Student: How does an antibody grip a surface where prolines and other nonpolar side chains lie among histidines, glutamates and glutamines? That is the problem at this site on the PAZ domain of rice argonaute PNH1.

The target sequence is: PVIEFVAQILGKDVISRPLSDANRIKIKKALRGVKVEVTHRGNVRRKYRISGLTTQPTHELIFPIDDQMNMKSVVEYFKEMYGFTIQHPHLPCLQVGNQKKANYLPMEACKIVE

The starting antibody Fv is: VH: EVQLQQSGPELVKPGASVKMSCKASGYDFTDYVMHWVKQKPGQGLEWIGYILAEFSGTKYNEKFKGKATLTSDKSSSTAYMELSSLTSEDSAVYYCARVASGPYWGQGTLVTVSA VL: DIVMTQSPATLSVTPGDRVSLSCRASQSDSKLLHWYRQKSHESPRLLIKYREFSASGIPSRFSGSGSGSDFTLSINSVEPEDVGVYYCQNYDNMLVTFGSGTKLEIK

Modelled complex:
């Protein structure tokens, strides 16, 4: 899991606390280009390559869900769409894909693959 | 250093509208949600709503739908709030704030509604 | 809608006293519970974030605790500068709810 990888780099106590800018940059560098697969969708195991790490914590990330710019947070989206309750809303999200729009994936919803 | 600089006090008549500003500096304005908070004299804090400048995405406390309108200007890193159809109940200090990921509050804009 | 109930409404103390301020959420098991102090004629100042972590520059006499729906701000030795109104704040899915406030006074 991505969370365990981060804990190995920074220490287990650090992931339970607000993340400093220095630690965020350290994790961003360690994860760039790493391949992950999502674990929150049951049998659907899409794979992504990490392109970045958000500066914002997960709980602050919102995005439009339609053309009328109705907004939904990542936390709300994962709960409603996948029944997945984010346990570390204070941690940043992974940014994935090569698309001009960033996809946000909570670290706790992903595991590293070879 | 993150700073939120709000426009000066407003003395306005009932039934009019007022538009106040909150200029942000020290961070990327489009990356963070801006919240607005009302405080009547001697009373507590009341959340009005937020705007995310990147998408002009807004959300309002139901009490303030139709009363408050949140907008922003990316090029000047400025958020705006307009209050319409003013009454004495709208007399308050209004704050802009980044309350989720940072402890940044503007200094407040005093609005006084008086005949 | 989440209601944040703070008690007591007013707390009169002597400098040096240890005090506890209570905040209760009506429905939330939120990790995003923050505490602010507002001095007269000033903007609110963040004291504690995410239930228990001190904000930058906050004296160690301030601490936060709690889980589920019950949260506490503690001041282990009140100083005269601590006079003000203390607010808890819940941040549930970008919705902000403030508690009613606890006014701290010096006797």
């Amino acid at each position: 899991p991505v969370i365990e990888f981060v804990a190995q780099i920074l220490g287990k106590d650090v992931i339970s606390r607000p993340l400093s800018d220095a630690n965020r940059i350290k994790i961003k560098k360690a994860l760039r280009g790493v391949k992950v697969e999502v674990t929150h969708r049951g049998n659907v195991r899409r794979k992504y390559r990490i392109s970045g790490l958000t500066t914002q914590p997960t709980h602050e990330l919102i995005f439009p869900i339609d053309d009328q710019m109705n907004m939904k947070s990542v936390v709300e989206y994962f709960k409603e769409m996948y029944g997945f309750t984010i346990q570390h809303p204070h941690l940043p999200c992974l940014q994935v894909g090569n698309q001009k729009k960033a996809n946000y994936l909570p670290m706790e919803a992903c595991k590293i693959v070879e | 250093e993150v700073q939120l600089q709000q426009s000066g006090p407003e003395l306005v008549k009932p039934g009019a509208s007022v538009k106040m500003s909150c200029k942000a500096s020290g961070y990327d304005f489009t990356d963070y949600v801006m919240h607005w908070v009302k405080q009547k004299p001697g009373q507590g804090l009341e959340w009005i709503g937020y705007i995310l400048a990147e998408f002009s995405g807004t959300k309002y406390n139901e009490k303030f739908k139709g009363k408050a309108t949140l907008t922003s200007d990316k090029s000047s890193s400025t958020a705006y709030m307009e209050l319409s159809s003013l009454t004495s109940e709208d007399s308050a200090v209004y704050y802009c704030a980044r309350v989720a990921s940072g402890p940044y509050w503007g200094q407040g804009t005093l609005v006084t509604v008086s005949a | 809608d989440i209601v944040m109930t703070q008690s007591p409404a007013t707390l009169s103390v002597t400098p040096g006293d240890r005090v506890s301020l209570s905040c209760r959420a009506s429905q939330s098991d939120s990790k995003l519970l923050h505490w602010y102090r507002q001095k007269s004629h000033e903007s609110p100042r963040l004291l504690i974030k995410y239930r228990e972590f001190s904000a930058s520059g906050i004296p160690s006499r301030f601490s936060g605790s709690g889980s589920g729906s019950d949260f506490t701000l503690s001041i282990n030795s009140v100083e005269p500068e601590d006079v003000g109104v203390y607010y808890c704040q819940n941040y549930d899915n970008m919705l902000v709810t403030f508690g009613s406030g606890t006014k701290l006074e010096i006797k």

Tutor: All structures and binding effects here are computed, not measured. Numbering runs sequentially along each chain. Antibody residues are marked heavy or light, and the rest belong to the target.

Student: What is the verdict on heavy Leu52→Pro?

Tutor: Strongly detrimental, by prediction. Heavy Leu52, in CDR-H2, rests against target Ile62, and with proline there is no reliable model of the complex. Proline may distort the loop as well as remove a nonpolar contact. The starting design remains the current lead.

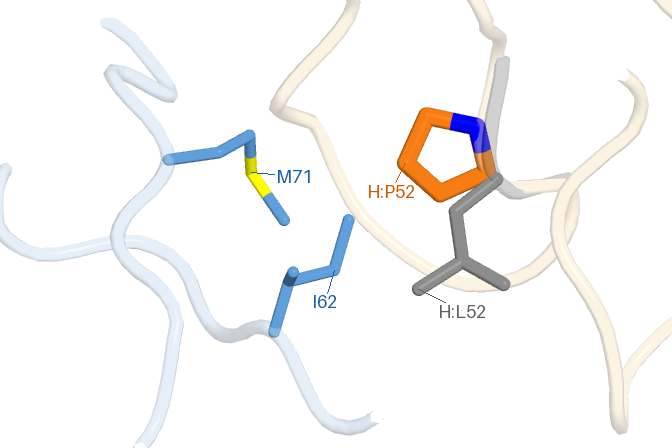
Heavy Leu52→Pro is laid onto the earlier pose near target Ile62 and Met71, with the old side chain gray, the new one orange and target residues blue. Each close-up shows one of several predicted models, with close polar atoms joined by dashes; the text goes by what most predictions agree on, which may be fewer bonds.

Student: If light Tyr91→Asp goes in, is the complex more or less stable?

Tutor: More stable, in the model. The CDR-L3 tyrosine lies against target His59, whereas aspartate only grazes it, and light Asn93 gains a hydrogen bond to target Ser73. Removing the ring may let the loop settle, or an acid may suit the histidine's surroundings. This variant becomes the current lead.

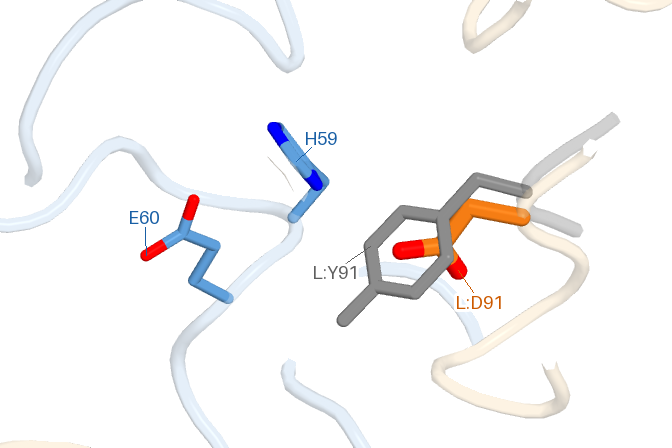
Light Tyr91→Asp is shown with target His59 and Glu60.

Student: Does light Tyr50→Asn reduce affinity for the target?

Tutor: Yes, predicted affinity falls sharply. This CDR-L2 tyrosine contacts target Pro18, His59 and His90, and hydrogen-bonds to His59. Asparagine holds no lasting contact, probably because it is too short to span them. Light Lys31 also loses its hydrogen bond to the target Gln87 backbone, and light Leu32 leaves target Pro89.

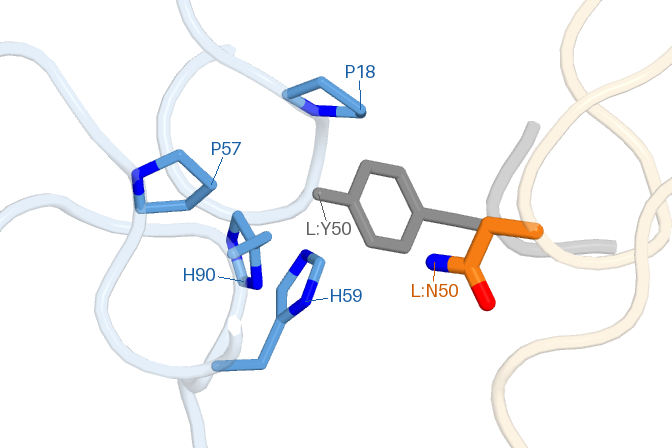
Light Tyr50→Asn is shown with target Pro18, Pro57, His59 and His90.

Student: And the verdict on heavy Tyr32→Asn/Phe55→Tyr?

Tutor: Predicted to be beneficial, so both mutations join the current lead. In CDR-H1, heavy Asn32 still touches target Gln56 but lacks the tyrosine's hydrogen bond to Thr55. In CDR-H2, heavy Tyr55 keeps a ring against target Pro64 and gives up Met71. These lost contacts don't explain the gain, and neither mutation can be credited alone.

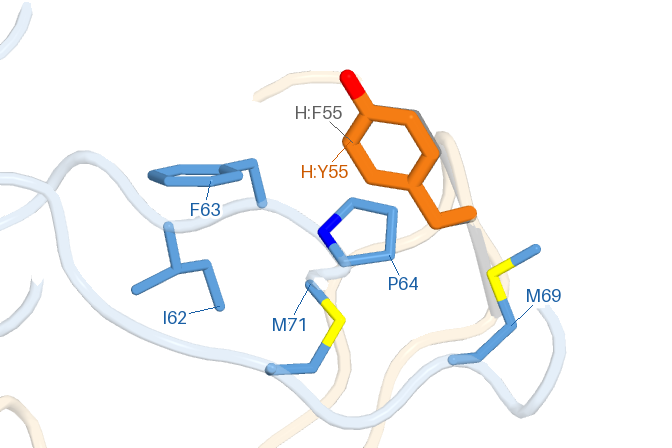
Heavy Phe55→Tyr is shown with target Ile62, Pro64, Met69 and Met71.

Student: Would heavy Val33→Lys/Ser101→Tyr make the complex more or less stable?

Tutor: Less stable, the prediction says. Heavy Lys33 keeps valine's contact with target Ile62 and adds a salt bridge to Glu60. But heavy Ser101, in CDR-H3, hydrogen-bonds to Glu60 through both backbone and side chain, while tyrosine merely leans on Pro57 and Glu60. Light Asp91 also ends up near Glu60's like charge, and light Asn93 loses target Ser73 and Glu76. These costs plausibly outweigh the salt bridge.

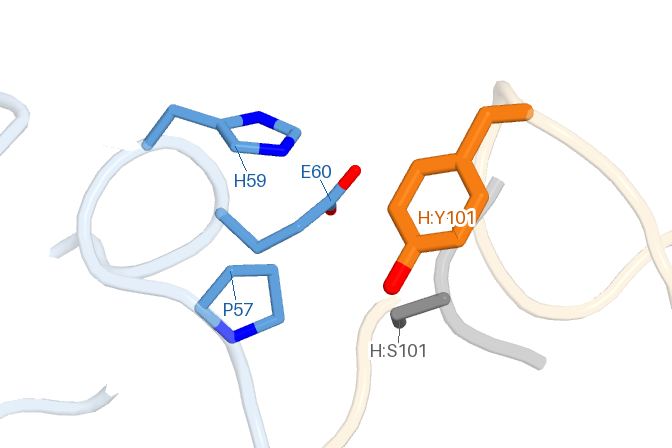
Heavy Ser101→Tyr is shown near target Pro57, His59 and Glu60, with the old binder laid onto the new pose.

Student: Does heavy Val99→Phe/Ala100→Ser lower affinity?

Tutor: No, computed affinity stays about the same. Heavy position 99 hardly reaches target Glu60 with either side chain. Heavy Ser100 makes backbone and side-chain hydrogen bonds to Glu60, which alanine only brushes, but heavy Ser101 loses its contact with target Pro57. CDR-H3 may be trading one interaction for another, and the current lead stands.

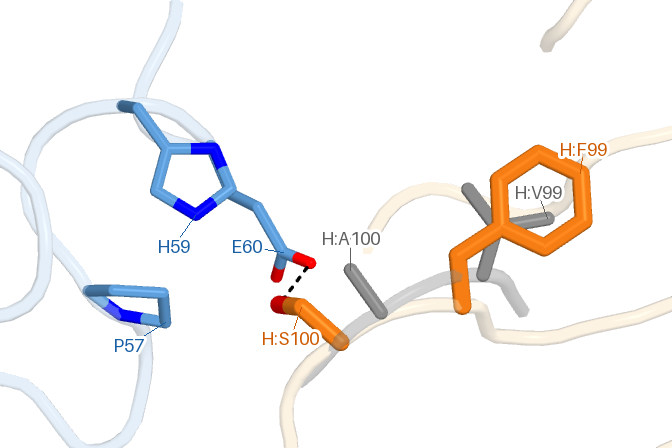
Heavy Val99→Phe/Ala100→Ser is shown with target Pro57, His59 and Glu60.

Student: What is the verdict on heavy Asn32→Phe/Ser101→Tyr?

Tutor: Highly detrimental, as modelled. Heavy Phe32 adds target Thr55 to the existing Gln56 contact. Heavy Tyr101 lies along Thr55, Gln56 and Pro57 and hydrogen-bonds to the Thr55 backbone, but serine's bonds to Glu60 are gone. Both variants with this tyrosine lose those bonds and fare worse, which suggests that serine matters, though neither isolates it.

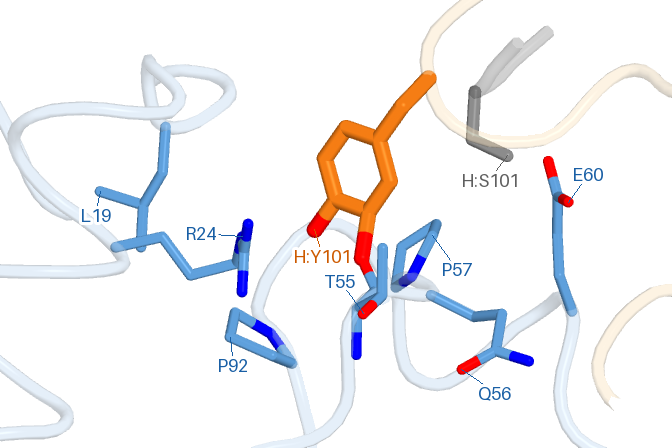
Heavy Ser101→Tyr is shown with target Thr55, Gln56, Pro57 and Glu60.

Student: With light Lys31→Tyr/Leu32→His, is the complex more or less stable?

Tutor: It is expected to be less stable. In CDR-L1, light Tyr31 trades lysine's hydrogen bond to the target Gln87 backbone for contact with Pro89. Light His32 touches target His59 and Pro89, as leucine does, and adds a hydrogen bond to His59. The cost could come from the lost backbone bond or from a more polar side chain beside the proline.

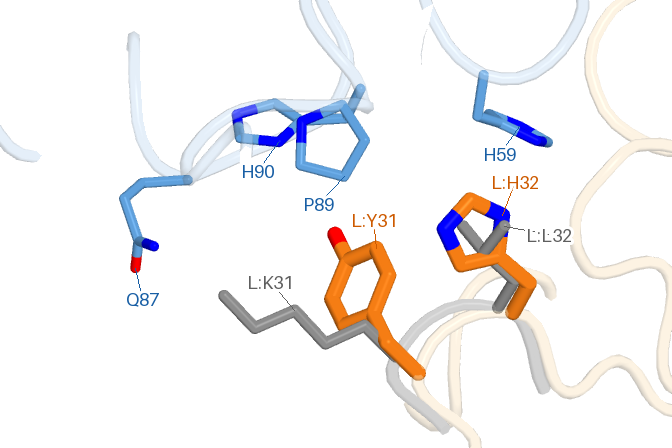
Light Lys31→Tyr/Leu32→His is shown with target His59, Gln87, Pro89 and His90.

Student: Does light Asp91→Glu weaken binding?

Tutor: No, predicted binding is essentially unchanged, so aspartate stays. The longer acid reaches target His59 and hydrogen-bonds to it, and heavy Tyr55 picks up target Met69. Meanwhile, hydrogen bonds disappear between light Asn93 and target Ser73, and between heavy Lys59 and the target Met71 backbone. Gains and losses appear to cancel.

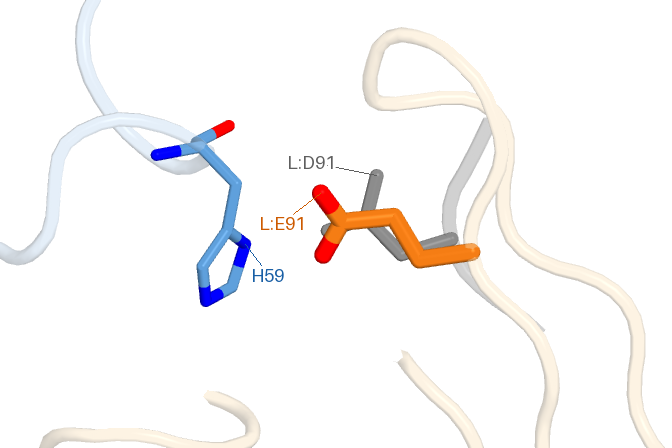
Light Asp91→Glu is shown with target His59.

Student: Your verdict on heavy Val99→Phe alone?

Tutor: Neutral in the prediction, and not carried forward. Like valine, phenylalanine only skims target Glu60, so the larger ring seems to find nothing more to hold. Heavy Ala100 gains a backbone hydrogen bond to Glu60, while heavy Lys59 and light Asn93 lose their bonds to target Met71 and Ser73.

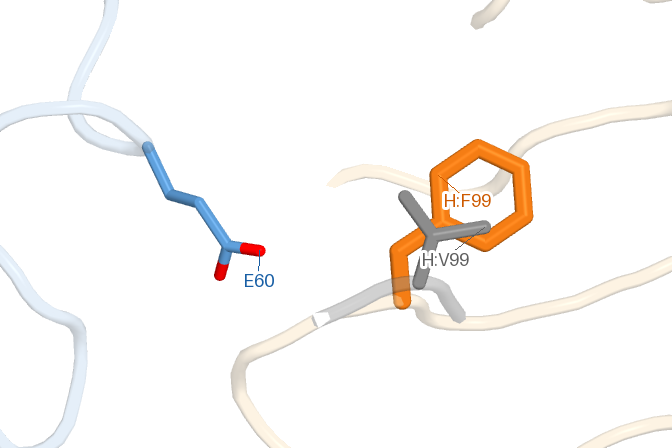
Heavy Val99→Phe is shown with target Glu60.

Student: If light Leu32→Ile goes in, does the complex gain or lose stability?

Tutor: It is modelled as about equally stable, and leucine stays. Both isomers sit against target His59 and Pro89, so this patch apparently accepts either branching pattern. The bond from heavy Lys59 to the target Met71 backbone drops out again without an evident penalty.

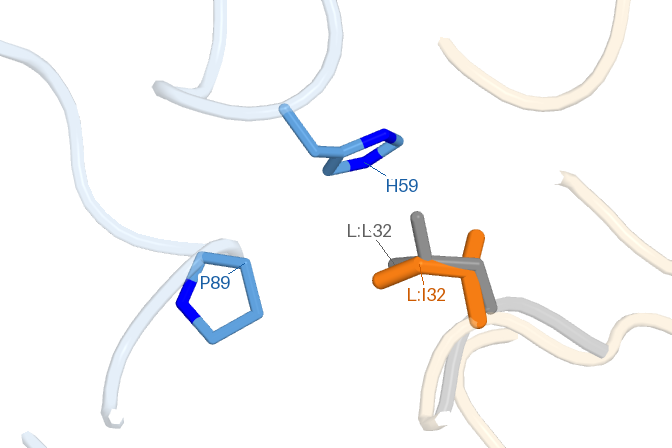
Light Leu32→Ile is shown with target His59 and Pro89.

Student: Does heavy Leu52→Arg/Tyr55→Lys reduce affinity?

Tutor: Yes, the predicted loss is large. Heavy Arg52 still touches target Ile62, but heavy Lys55 contacts Met69 instead of the tyrosine's Pro64, and heavy Lys59 loses its bond to Met71. These target side chains are all nonpolar, so the new charges probably shed water with little in return. The blame can't be divided between the mutations.

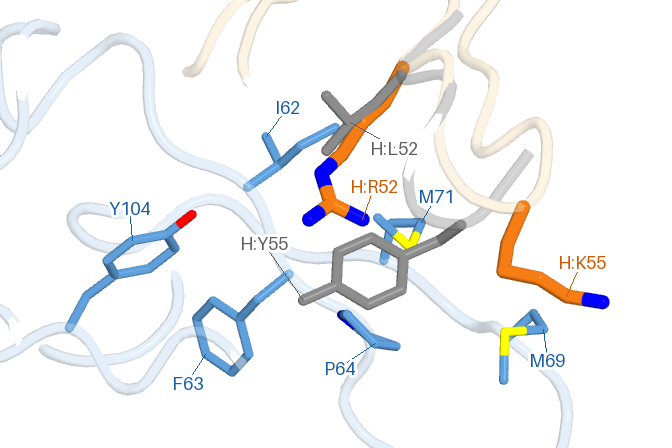
Heavy Leu52→Arg/Tyr55→Lys is shown with target Ile62, Pro64, Met69 and Met71.

Student: What is the verdict on heavy Asp31→Leu?

Tutor: Computed to be neutral, leaving the current lead in place. This CDR-H1 position hydrogen-bonds to target Gln56 through its own backbone, before and after. That likely explains why such different side chains are tolerated.

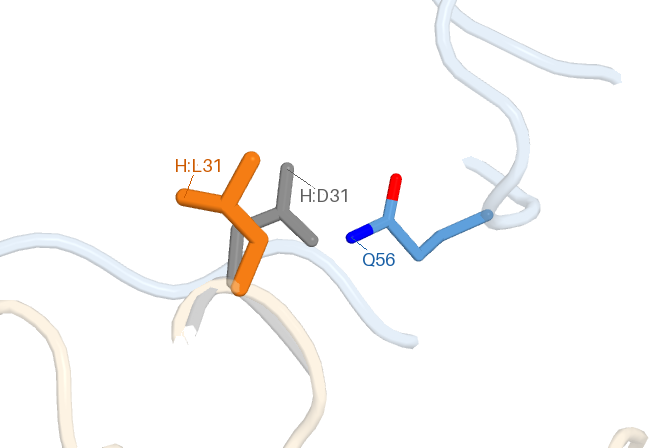
Heavy Asp31→Leu is shown with target Gln56.

Student: Would the complex be more or less stable with heavy Tyr55→Glu/light Lys49→Arg?

Tutor: Far less stable, by prediction. In the current lead, heavy Tyr55 covers target Pro64, and light Lys49, a framework residue, lies against target Pro18. The variant can't be placed on the target with confidence, so its contacts are unknown. An acid may be a poor match for the nonpolar Pro64 patch, but the arginine could also contribute.

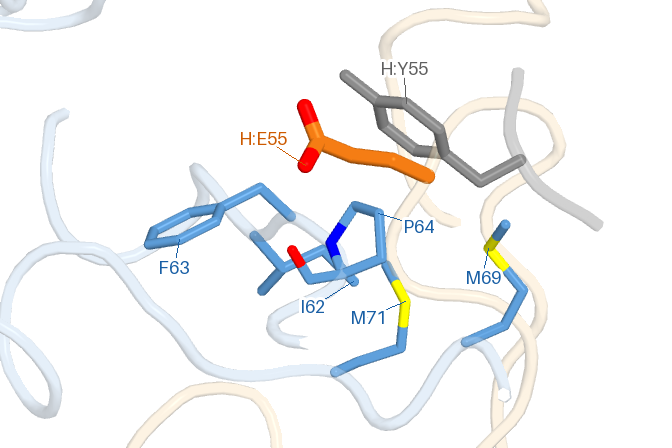
Heavy Tyr55→Glu is laid onto the earlier pose near target Ile62, Pro64, Met69 and Met71.

Student: Does heavy Thr58→Lys/light Tyr50→Asn cost affinity?

Tutor: Yes, a great deal in the model. Heavy position 58 scarcely meets target Met71 either way. Light Asn50 retains only a glancing touch on target Pro18, losing His59 and His90, and light Lys31 again loses its bond to Gln87. Since light Tyr50→Asn is severely damaging alone, it is the likely cause.

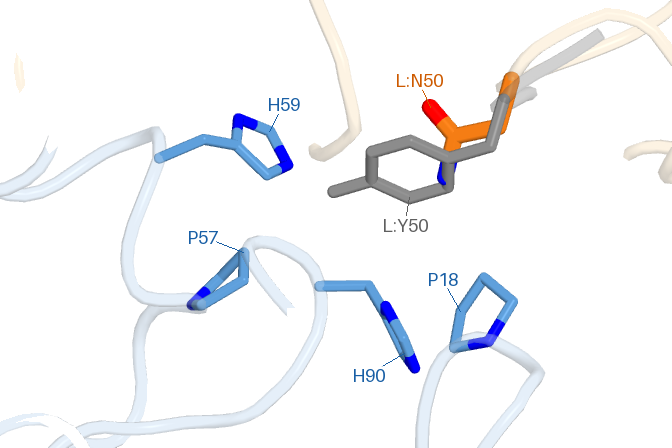
Light Tyr50→Asn is shown with target Pro18, Pro57, His59 and His90.

Student: Which design comes out best overall?

Tutor: The one carrying light Tyr91→Asp and heavy Tyr32→Asn/Phe55→Tyr. It is predicted to bind far better than the starting antibody, with a confidently modelled interface.

Its sequence is: VH: EVQLQQSGPELVKPGASVKMSCKASGYDFTDNVMHWVKQKPGQGLEWIGYILAEYSGTKYNEKFKGKATLTSDKSSSTAYMELSSLTSEDSAVYYCARVASGPYWGQGTLVTVSA VL: DIVMTQSPATLSVTPGDRVSLSCRASQSDSKLLHWYRQKSHESPRLLIKYREFSASGIPSRFSGSGSGSDFTLSINSVEPEDVGVYYCQNDDNMLVTFGSGTKLEIK

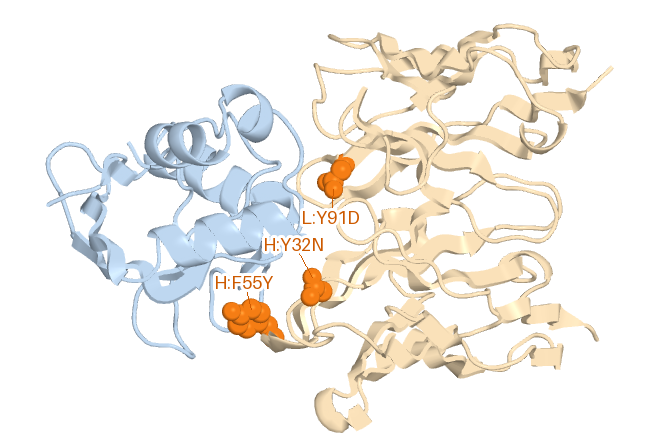
The whole final complex is shown with the target pale blue, the binder pale orange and the side chains that differ from the start as orange spheres.

Student: So what does this target want from a binder?

Tutor: The predictions favor tyrosine at light 50, spanning target Pro18, His59 and His90. They favor leucine at heavy 52 and an aromatic ring at heavy 55 over target Ile62 and Pro64, and probably a small hydrogen-bonding serine at heavy 101 for Glu60. Near target His59, either acid appears preferable to tyrosine at light 91, and leucine or isoleucine serves at light 32. Heavy 31 and 99 look more permissive.

They disfavor proline at heavy 52, shortening light Tyr50 to asparagine and, judging only from paired mutations, charges at heavy 52 and 55 or bulk at heavy 101. An added hydrogen bond or salt bridge need not improve predicted binding when existing contacts are lost along the way.